# Antibody recognition of a Thioclava spike base protein

The target is a spike base protein of the RCAP_Rcc01079 family, from an unclassified Thioclava.

Target sequence, possibly a single domain of the protein: MADDYHGITSLTGPALNGFAIAPDDDADLAQVTRGIYLGQGGDLRVTLAGGQTVTFSNIAAGGIHGLRIRRVWASGTTATEMVGLY

Starting antibody Fv, with each chain numbered sequentially: VH: EVQLVQSGAEVKKPGASVKVSCKASGFKSKSLDIHWVRQRPGQGLEWIGWIDDPQDAIMFDPKFQGKARITVDASISTAYLELSRLRSDDTAVYYCSRGVMGYWGQGTLVTVSS VL: AVVMTQTPLSLPVTLGQPASISCKSSQSLVDEYGVSFLNWFQQRPGQSPKRLIYLAALRSSGVPDRFSGSGSGTDFTLKISRVEAEDLGVYYCWQNFHFPHTFGQGTKLEIK

Computed backbone of the complex, before any changes:
Amino acid sequence: MADDYHGITSLTGPALNGFAIAPDDDADLAQVTRGIYLGQGGDLRVTLAGGQTVTFSNIAAGGIHGLRIRRVWASGTTATEMVGLY
Amino acid sequence: EVQLVQSGAEVKKPGASVKVSCKASGFKSKSLDIHWVRQRPGQGLEWIGWIDDPQDAIMFDPKFQGKARITVDASISTAYLELSRLRSDDTAVYYCSRGVMGYWGQGTLVTVSS
Amino acid sequence: AVVMTQTPLSLPVTLGQPASISCKSSQSLVDEYGVSFLNWFQQRPGQSPKRLIYLAALRSSGVPDRFSGSGSGTDFTLKISRVEAEDLGVYYCWQNFHFPHTFGQGTKLEIK
Repeated sequence: MADDYHGITSLTGPALNGFAIAPDDDADLAQVTRGIYLGQGGDLRVTLAGGQTVTFSNIAAGGIHGLRIRRVWASGTTATEMVGLY
Repeated sequence: EVQLVQSGAEVKKPGASVKVSCKASGFKSKSLDIHWVRQRPGQGLEWIGWIDDPQDAIMFDPKFQGKARITVDASISTAYLELSRLRSDDTAVYYCSRGVMGYWGQGTLVTVSS
Repeated sequence: AVVMTQTPLSLPVTLGQPASISCKSSQSLVDEYGVSFLNWFQQRPGQSPKRLIYLAALRSSGVPDRFSGSGSGTDFTLKISRVEAEDLGVYYCWQNFHFPHTFGQGTKLEIK
């Protein structure tokens, strides 16, 4: 098996398995995340994989937060430049 | 209108201190995670340090430890960089930047001369 | 501290030609998710820096698609597919994985 977890670029593009997140009150993400990156910190309102909707206040930018996210809500989210990882 | 506006240019004598302000406006979040960056004349960018206001964390490059102080006044959305015991080689433009450096202030020229 | 080494330090180009800038870090910038914490900035003459690329390969909003970033771990590249006059300036890599965060020395892009 190819060693894709050890710093090798993914077969389909950039070096990370991720996607840009556009918050949407009406739709789940295409993939449930294993982590989320914020370019600009703030509040993050999400529905977690277990179905619970919560708001995380003042989430820091510049690191990966290990959250299993099913939906990122436009209402209640003030963080920007979000990348979902899987 | 999202922006970072810094205080005006300063002229100081060696041994003095200077305090540069960086006011954030237009951001939906009130958090202040501000980096400070120095650029000496004709030279590259140098990271000074960072404050993550929500986590009350302040980090410096070791060469600025004890020389630089970073503080915030969250009530007016303003971060400050204070430099002490100024020397002529502290002459530079000082920038603030927010988040993962997606937004930058206009820079503040600090000139240190006798 | 992690040393970020850019090559070349000066890069003269002809408009319309490609340009490539290397950035190497003295330590790995990869986290447990396989993500490299490497960013690229452009500083046009007389202006504040502007972020072009984050997480090694993602373009910031409003950045033209002629800019691309690649690499992982310790070796990174910024490419401009066709240089335009507005691309003149100095380009910096910056890592935000290890404290202190550190910049490369800069690469001056100039038209010949």

All structures and changes in binding described here come from computation, not from measurement.

## 1. VL D31N/Y54D/L55F

In CDR-L1, VL D31 only grazes target I64, while framework residue VL Y54 and VL L55 of CDR-L2 both rest against target Y37. The predicted effect is negative, and the starting design remains the current lead. The candidate cannot be placed reliably on the target. Disturbing both partners of target Y37 is a plausible cause, though the edits cannot be judged separately.

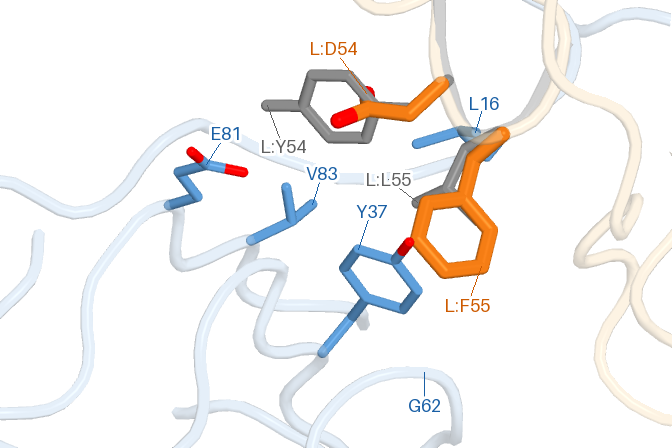
VL L55F/Y54D overlaid on the earlier pose near target Y37, E81 and V83, with old side chains gray, new ones orange and target residues blue. Only one of the repeated predictions is pictured each time, with dashes for its possible hydrogen bonds; the text follows the consensus of the predictions, so the two can differ.

## 2. VH S29Y/VL L55I

VH S29, in CDR-H1, lightly brushes target G41, G42, N58 and T78, and VL L55 lies against target Y37. The modelled interaction gets weaker, and neither edit is kept. No dependable pose emerges. Tyrosine may be too large for the serine's niche, or the branching of isoleucine may fit the target ring poorly.

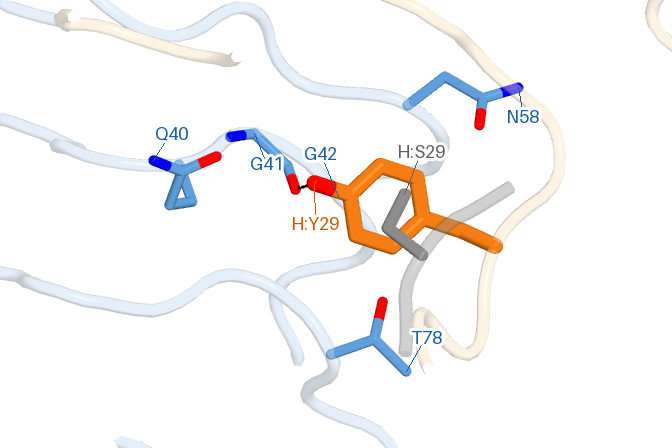
VH S29Y beside target Q40, G41, G42, N58 and T78.

## 3. VH S29A/G99K/Y103R

VH S29 is trimmed to alanine, and two CDR-H3 residues become basic: VH G99, which skims target G39, Q40 and A61, and VH Y103, which leans on target Q40. The predicted effect is negative, so the current lead stands. With the pose uncertain, one can only suspect that long, charged side chains are hard to accommodate around target Q40.

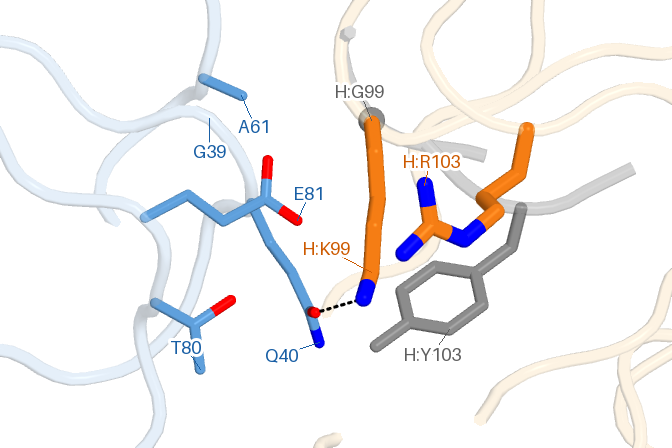
VH G99K/Y103R with target G39, Q40, A61 and E81.

## 4. VH D52N/VL Y33L/V35I

VH D52, in CDR-H2, has marginal contact with target A60. In CDR-L1, VL Y33 covers target R34, I64 and L85, and VL V35 also meets L85. This candidate is set aside because the modelled interaction gets weaker. Its placement is unresolved, but leucine may be a poor substitute for a flat ring across this largely nonpolar patch.

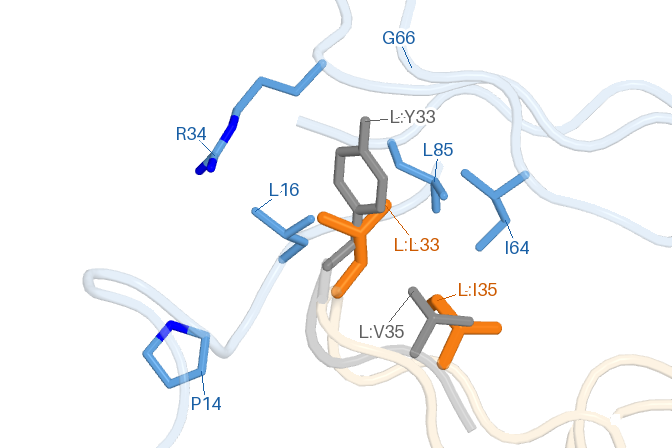
VL Y33L/V35I near target R34, I64 and L85.

## 5. VH Q55R

VH Q55, in CDR-H2, makes only glancing contact with target N58. The predicted effect of arginine is strongly positive, and the candidate becomes the current lead.

VH R55 lies along target A60 and hydrogen-bonds to the backbone of A61, while neighboring VH P54 gains contact with target I59 and A60. The likely advantage is reach: a long side chain tipped with hydrogen-bond donors can engage backbone in a loop whose alanines offer no polar side chains.

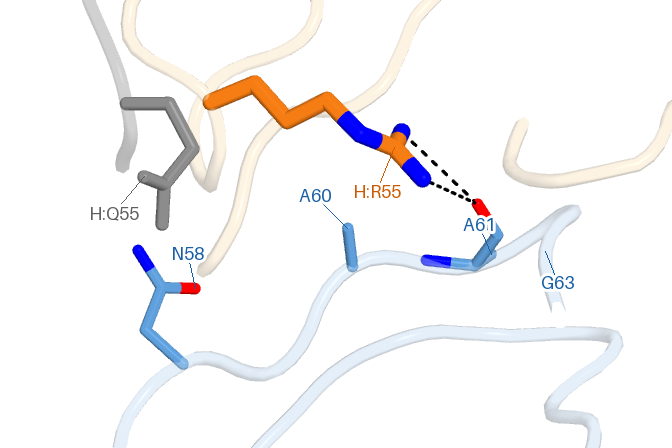
VH Q55R with target N58, A60 and A61.

## 6. VH P54Q/VL Y33F

VH P54 now sits against target N58, I59 and A60, and VL Y33 against target I64 and L85. The modelled interaction gets weaker, and both edits are dropped. VH Q54 misses target I59, and VH R55 loses its contact with A60. VL F33 touches target R34, G35 and I64 but leaves L85. The loosened CDR-H2 contacts could explain the decline, although neither edit is tested alone.

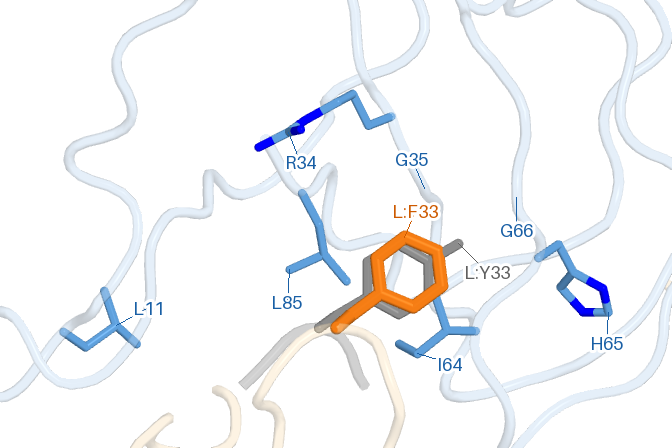
VL Y33F among target R34, G35, I64 and L85.

## 7. VH G102H/VL Y33G/G34Y

VH G102, in CDR-H3, lies at the fringe of target Q40 and E81. The VL edits move a tyrosine from position 33, where it touches target I64 and L85, to position 34, which has no lasting contact. The predicted effect is strongly negative, leaving the current lead in place.

VH H102 and Y103 hydrogen-bond to target E81, and VL Y34 reaches target R34 and L85, but VL G33 disengages and the antibody shifts. VH K28 leaves target T78, and the backbone hydrogen bonds from VH R98 to target Q40 and from VH V100 to target G39 disappear. The new contacts apparently cannot repay the loss of these anchors.

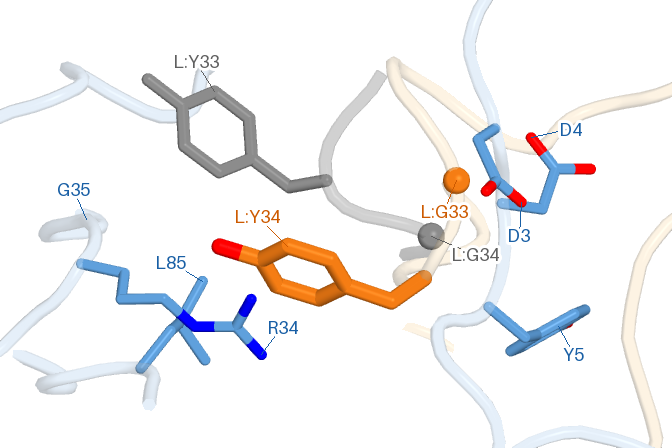
VL Y33G/G34Y near target R34, G35 and L85, with the old binder overlaid on the new pose.

## 8. VH Y103S

The ring of VH Y103 rests on target Q40. With serine in its place, the modelled interaction gets much weaker, and the edit is rejected. No reliable pose is found. The tyrosine probably provides a broad surface for the glutamine, and it may also support the base of CDR-H3.

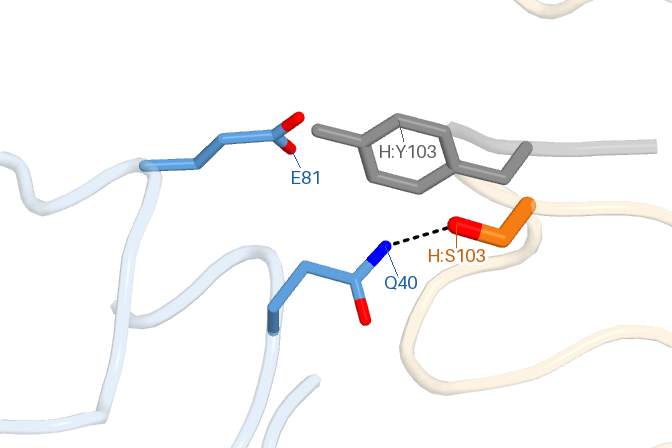
VH Y103S beside target Q40 and E81.

## 9. VL F37L

VL F37, in CDR-L1, spans target Y37, G63 and I64. The predicted effect of leucine is negative, and the phenylalanine stays. VL L37 retains only target Y37, although VL Y33 picks up target G66 and VL V35 picks up I64. Hydrophobicity alone seems insufficient: a flat ring can lie over the exposed backbone of a glycine and still reach the residues around it.

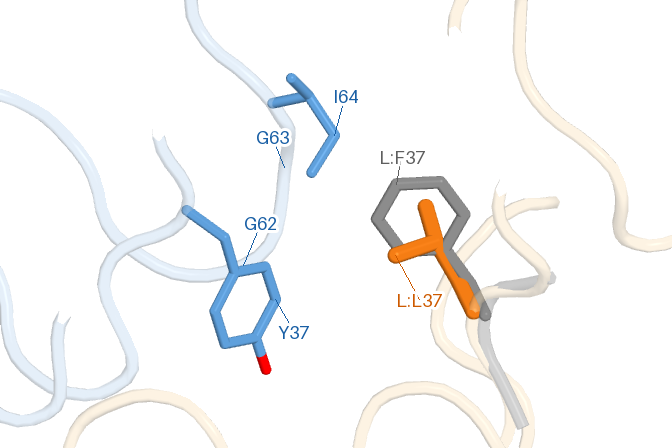
VL F37L with target Y37, G62, G63 and I64.

## 10. VH S31Q/V100T/VL Y33F

VH S31, in CDR-H1, hydrogen-bonds to target N58. VH V100, in CDR-H3, touches target G39 and A61 and forms a backbone-to-backbone hydrogen bond with G39. VL Y33 contacts target I64 and L85. The modelled interaction gets stronger, and all three edits enter the current lead.

VH Q31 keeps the bond to target N58 while reaching G41 and the backbone of I59. VH T100, shaped much like valine, preserves the old contacts and adds hydrogen bonds to target Y37 and the G39 backbone. VL F33 meets target R34, I64 and G66, while VH R55 slips off target A60. The added polar contacts are a likely source of the gain, but no edit is isolated, and VL Y33F also appeared in the unsuccessful candidate 6.

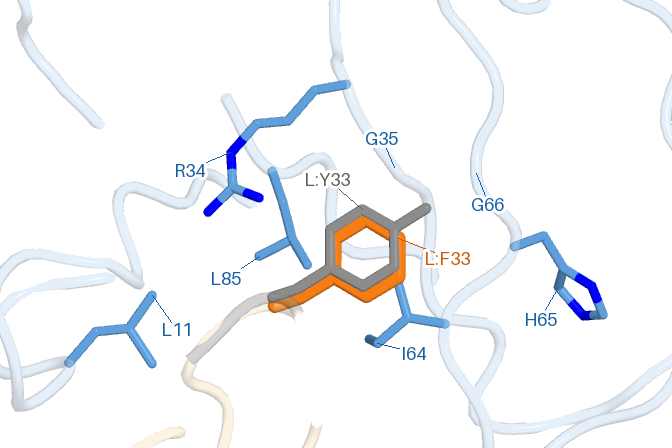
VL Y33F beside target R34, I64, G66 and L85.

## 11. VH A57K/G99S

VH A57, in CDR-H2, has no persistent contact with the target, and VH G99 only skims target G39, Q40 and A61. The predicted effect is positive, and both edits are carried forward.

VH K57 remains unengaged, whereas VH S99 touches and hydrogen-bonds to target Q40. VH S29 and D33 also engage Q40, and S29 bonds to the target G41 backbone. In exchange, VH R98 loses its backbone bond to target Q40, VH T100 its bond to target Y37, and VH P54 its contact with target I59. A small hydroxyl side chain seems to suit this crowded site, though an indirect contribution from the lysine remains possible.

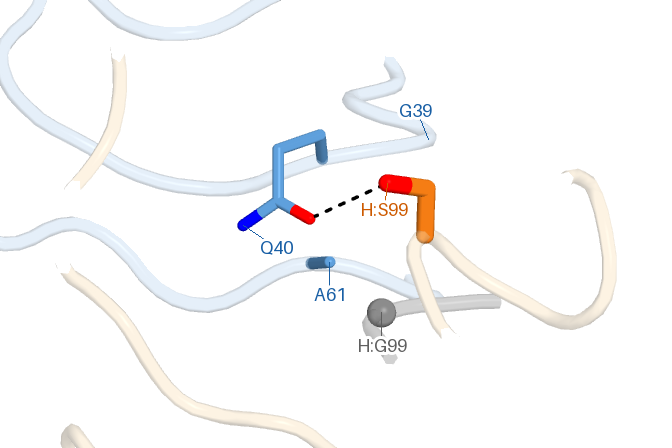
VH G99S with target G39, Q40 and A61.

## 12. VH S29Y/VL F33L/L55Y

VH S29 now nestles against target Q40 and T78 and bonds to the G41 backbone. VL F33 contacts target R34, I64, G66 and L85, and VL L55 meets target Y37. The modelled interaction gets much weaker, and the current lead is retained. The candidate has no trustworthy pose. Each position was also altered in an earlier unsuccessful candidate, but always alongside other edits, so the responsibility cannot be apportioned.

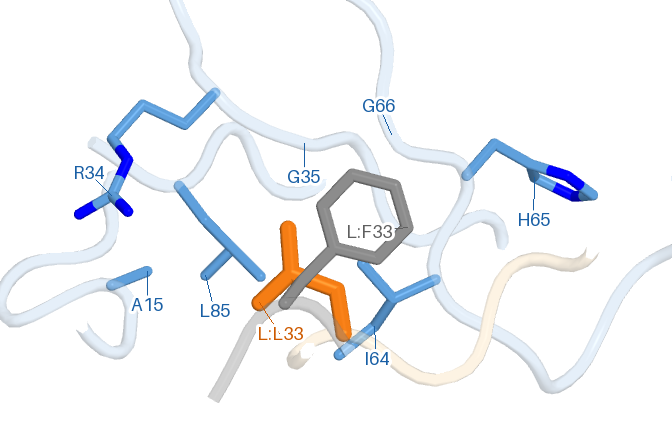
VL F33L among target R34, I64, G66 and L85.

## 13. VH L32F/P54G/VL F97I

Neither VH L32 in CDR-H1 nor VL F97 in CDR-L3 maintains contact with the target, while VH P54 lies against target N58 and A60. Together the edits have a positive predicted effect, and the candidate takes over as the current lead.

VH F32 and VL I97 stay out of contact, and VH G54 only brushes the proline's former partners. The gains lie nearby: VH Q31 bonds to the target G41 backbone and presses against N58, and VH R55 regains its bond to the target A61 backbone, although VH D33 releases target Q40. The loops may settle more favorably, but the edited residues' own contacts do not explain the result.

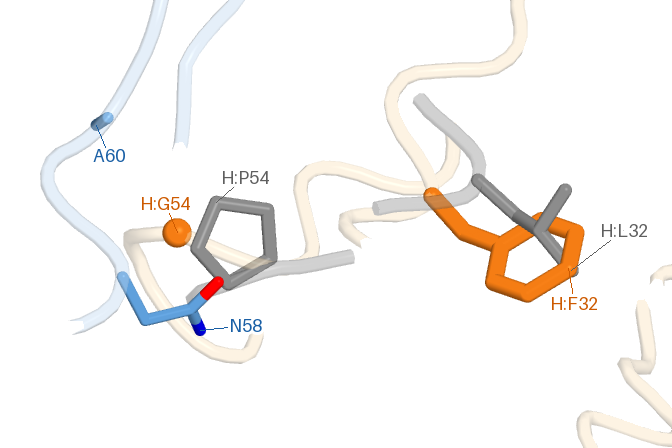
VH P54G/L32F near target N58 and A60.

## 14. VH G54L/VL F37W/A57L

VH G54 grazes target N58 and A60, VL F37 covers target Y37, G63 and I64, and VL A57 of CDR-L2 touches target P14. With all three enlarged, the modelled interaction gets far weaker, and none is adopted.

VH L54 makes fuller contact and VL W37 extends to target G62, but VL L57 loses target P14 and the pose moves. VH K28 and S29 leave target T78, and S29 also leaves Q40. The added bulk probably pushes the antibody out of register.

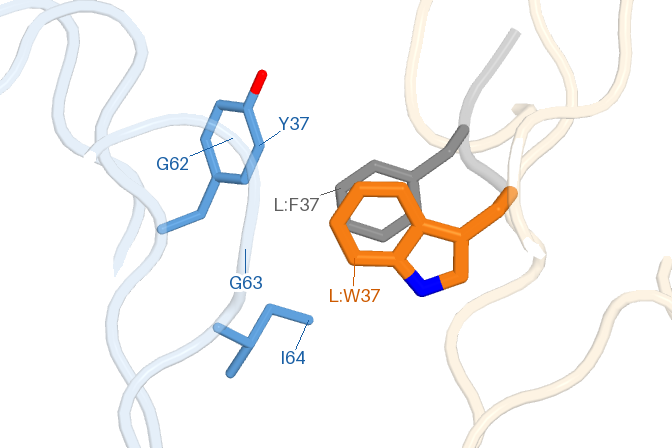
VL F37W with target Y37, G62, G63 and I64.

## 15. VH Q31D/D53E

VH Q31 hydrogen-bonds to the backbone of target G41, N58 and I59, as well as to the N58 side chain. In CDR-H2, the backbone of VH D53 also bonds to target N58. The predicted effect is strongly negative, and the current lead is unchanged.

VH D31 touches target G41, G42 and N58 without hydrogen bonding, and VH E53 disengages. Aspartate is shorter than glutamine and lacks a side-chain donor for backbone carbonyls, which probably accounts for part of the loss.

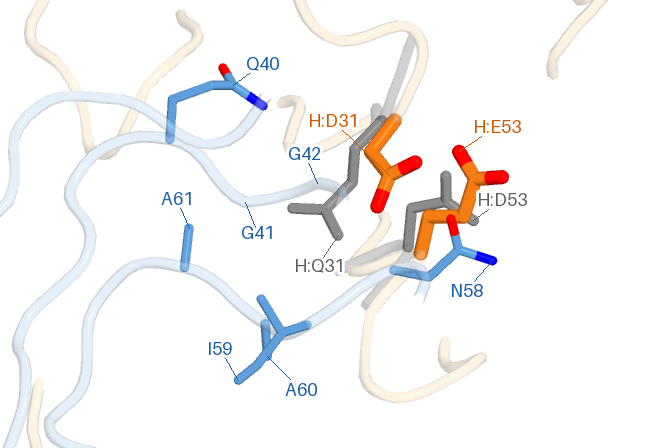
VH Q31D/D53E beside target G41, G42, N58 and I59.

## 16. VH Q31Y

Here VH Q31, with its bonds to target G41, N58 and I59, is the only residue changed. The modelled interaction gets much weaker, so glutamine is kept. VH Y31 lies against target G42 and N58 but forms none of those bonds. As with aspartate, mere contact seems no replacement for a flexible amide that both donates and accepts hydrogen bonds.

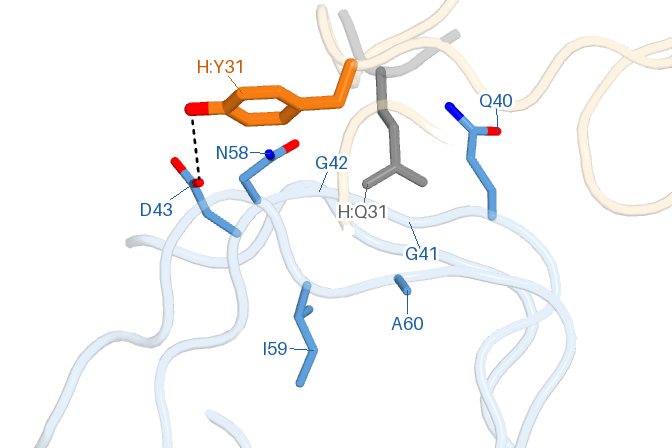
VH Q31Y near target G41, G42, N58 and I59.

## 17. VL Y54K

Framework residue VL Y54 lies against target Y37 and E81. Lysine has a strongly negative predicted effect and is not retained. VL K54 makes only faint contact with either residue and forms no salt bridge to the glutamate, while VH D33 gains contact with target A61. The ring's shape appears to matter more than a complementary charge, a reading consistent with the aspartate in candidate 1.

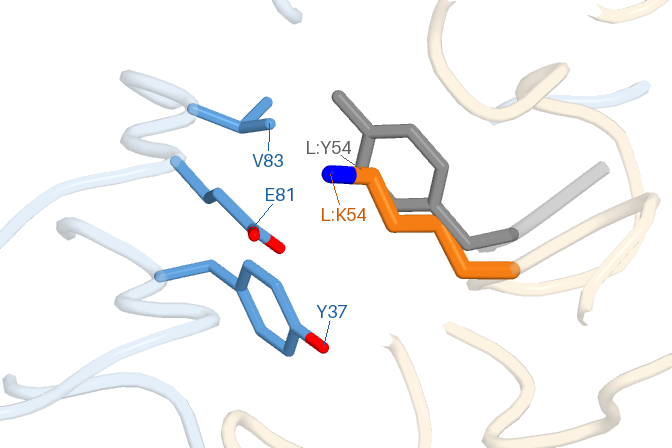
VL Y54K with target Y37, E81 and V83.

## 18. VH R98S

VH R98, in CDR-H3, hydrogen-bonds to target Q40. On shortening it to serine, the modelled interaction gets far weaker, and the current lead holds.

VH S98 no longer engages the target. Although VH F27 moves against target Q40, VH S29 loses that contact, and VH Q31 loses its bonds to the backbone of target G41 and N58. The arginine therefore seems to organize CDR-H1 as well as making its own bond.

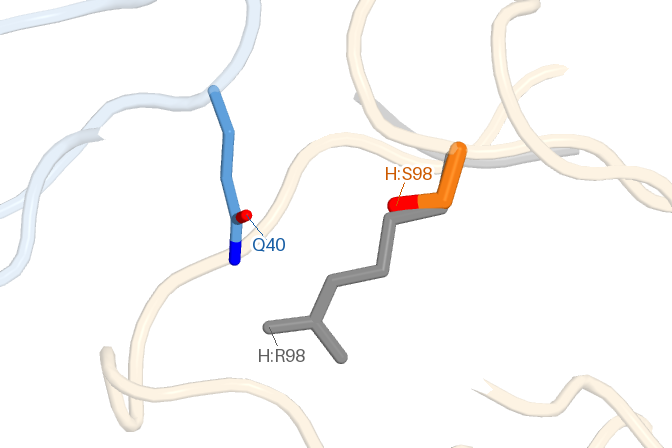
VH R98S beside target Q40.

## The resulting design

Candidate 13 is the best design overall, carrying VH S31Q/L32F/P54G/Q55R/A57K/G99S/V100T and VL Y33F/F97I. Its modelled interaction is far stronger than that of the starting design, and its interface is predicted with confidence.

Final sequences: VH: EVQLVQSGAEVKKPGASVKVSCKASGFKSKQFDIHWVRQRPGQGLEWIGWIDDGRDKIMFDPKFQGKARITVDASISTAYLELSRLRSDDTAVYYCSRSTMGYWGQGTLVTVSS VL: AVVMTQTPLSLPVTLGQPASISCKSSQSLVDEFGVSFLNWFQQRPGQSPKRLIYLAALRSSGVPDRFSGSGSGTDFTLKISRVEAEDLGVYYCWQNIHFPHTFGQGTKLEIK

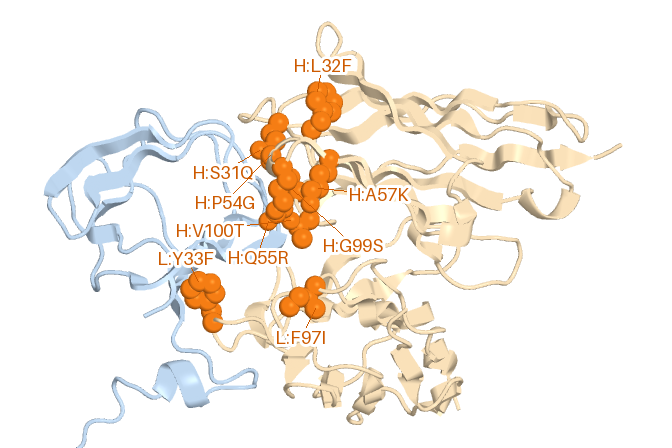
The whole final complex, with the target pale blue, the binder pale orange and side chains that differ from the start as orange spheres.

## What the predictions favor against this target

On the VH side, the predictions favor hydrogen bonding, much of it to the backbone of target G39–G41 and N58–A61. Glutamine at VH 31 bridges these segments, and arginine at VH 55 reaches target A61. Target Q40 is best served by arginine at VH 98 and tyrosine at VH 103, with small hydroxyl residues at VH 29 and 99. VH T100 bonds to target G39, and VH K28 holds the edge at target T77 and T78.

On the VL side, they favor flat rings and well-fitted nonpolar groups. VL F37, Y54 and L55 surround target Y37, while an aromatic residue at VL 33, together with VL V35, covers target I64 and L85. VL A57 and L58 meet target P14 and V83, and VL R51 forms a salt bridge with target E81.

The predictions disfavor removing the rings at VH 103, VL 37 and VL 54, shortening VH R98, or replacing the amide of VH Q31. Combined edits also suggest caution with bulk at VH 29, 54 and 99 and at VL 57. New contacts tend not to help when they displace the established pose and its hydrogen bonds.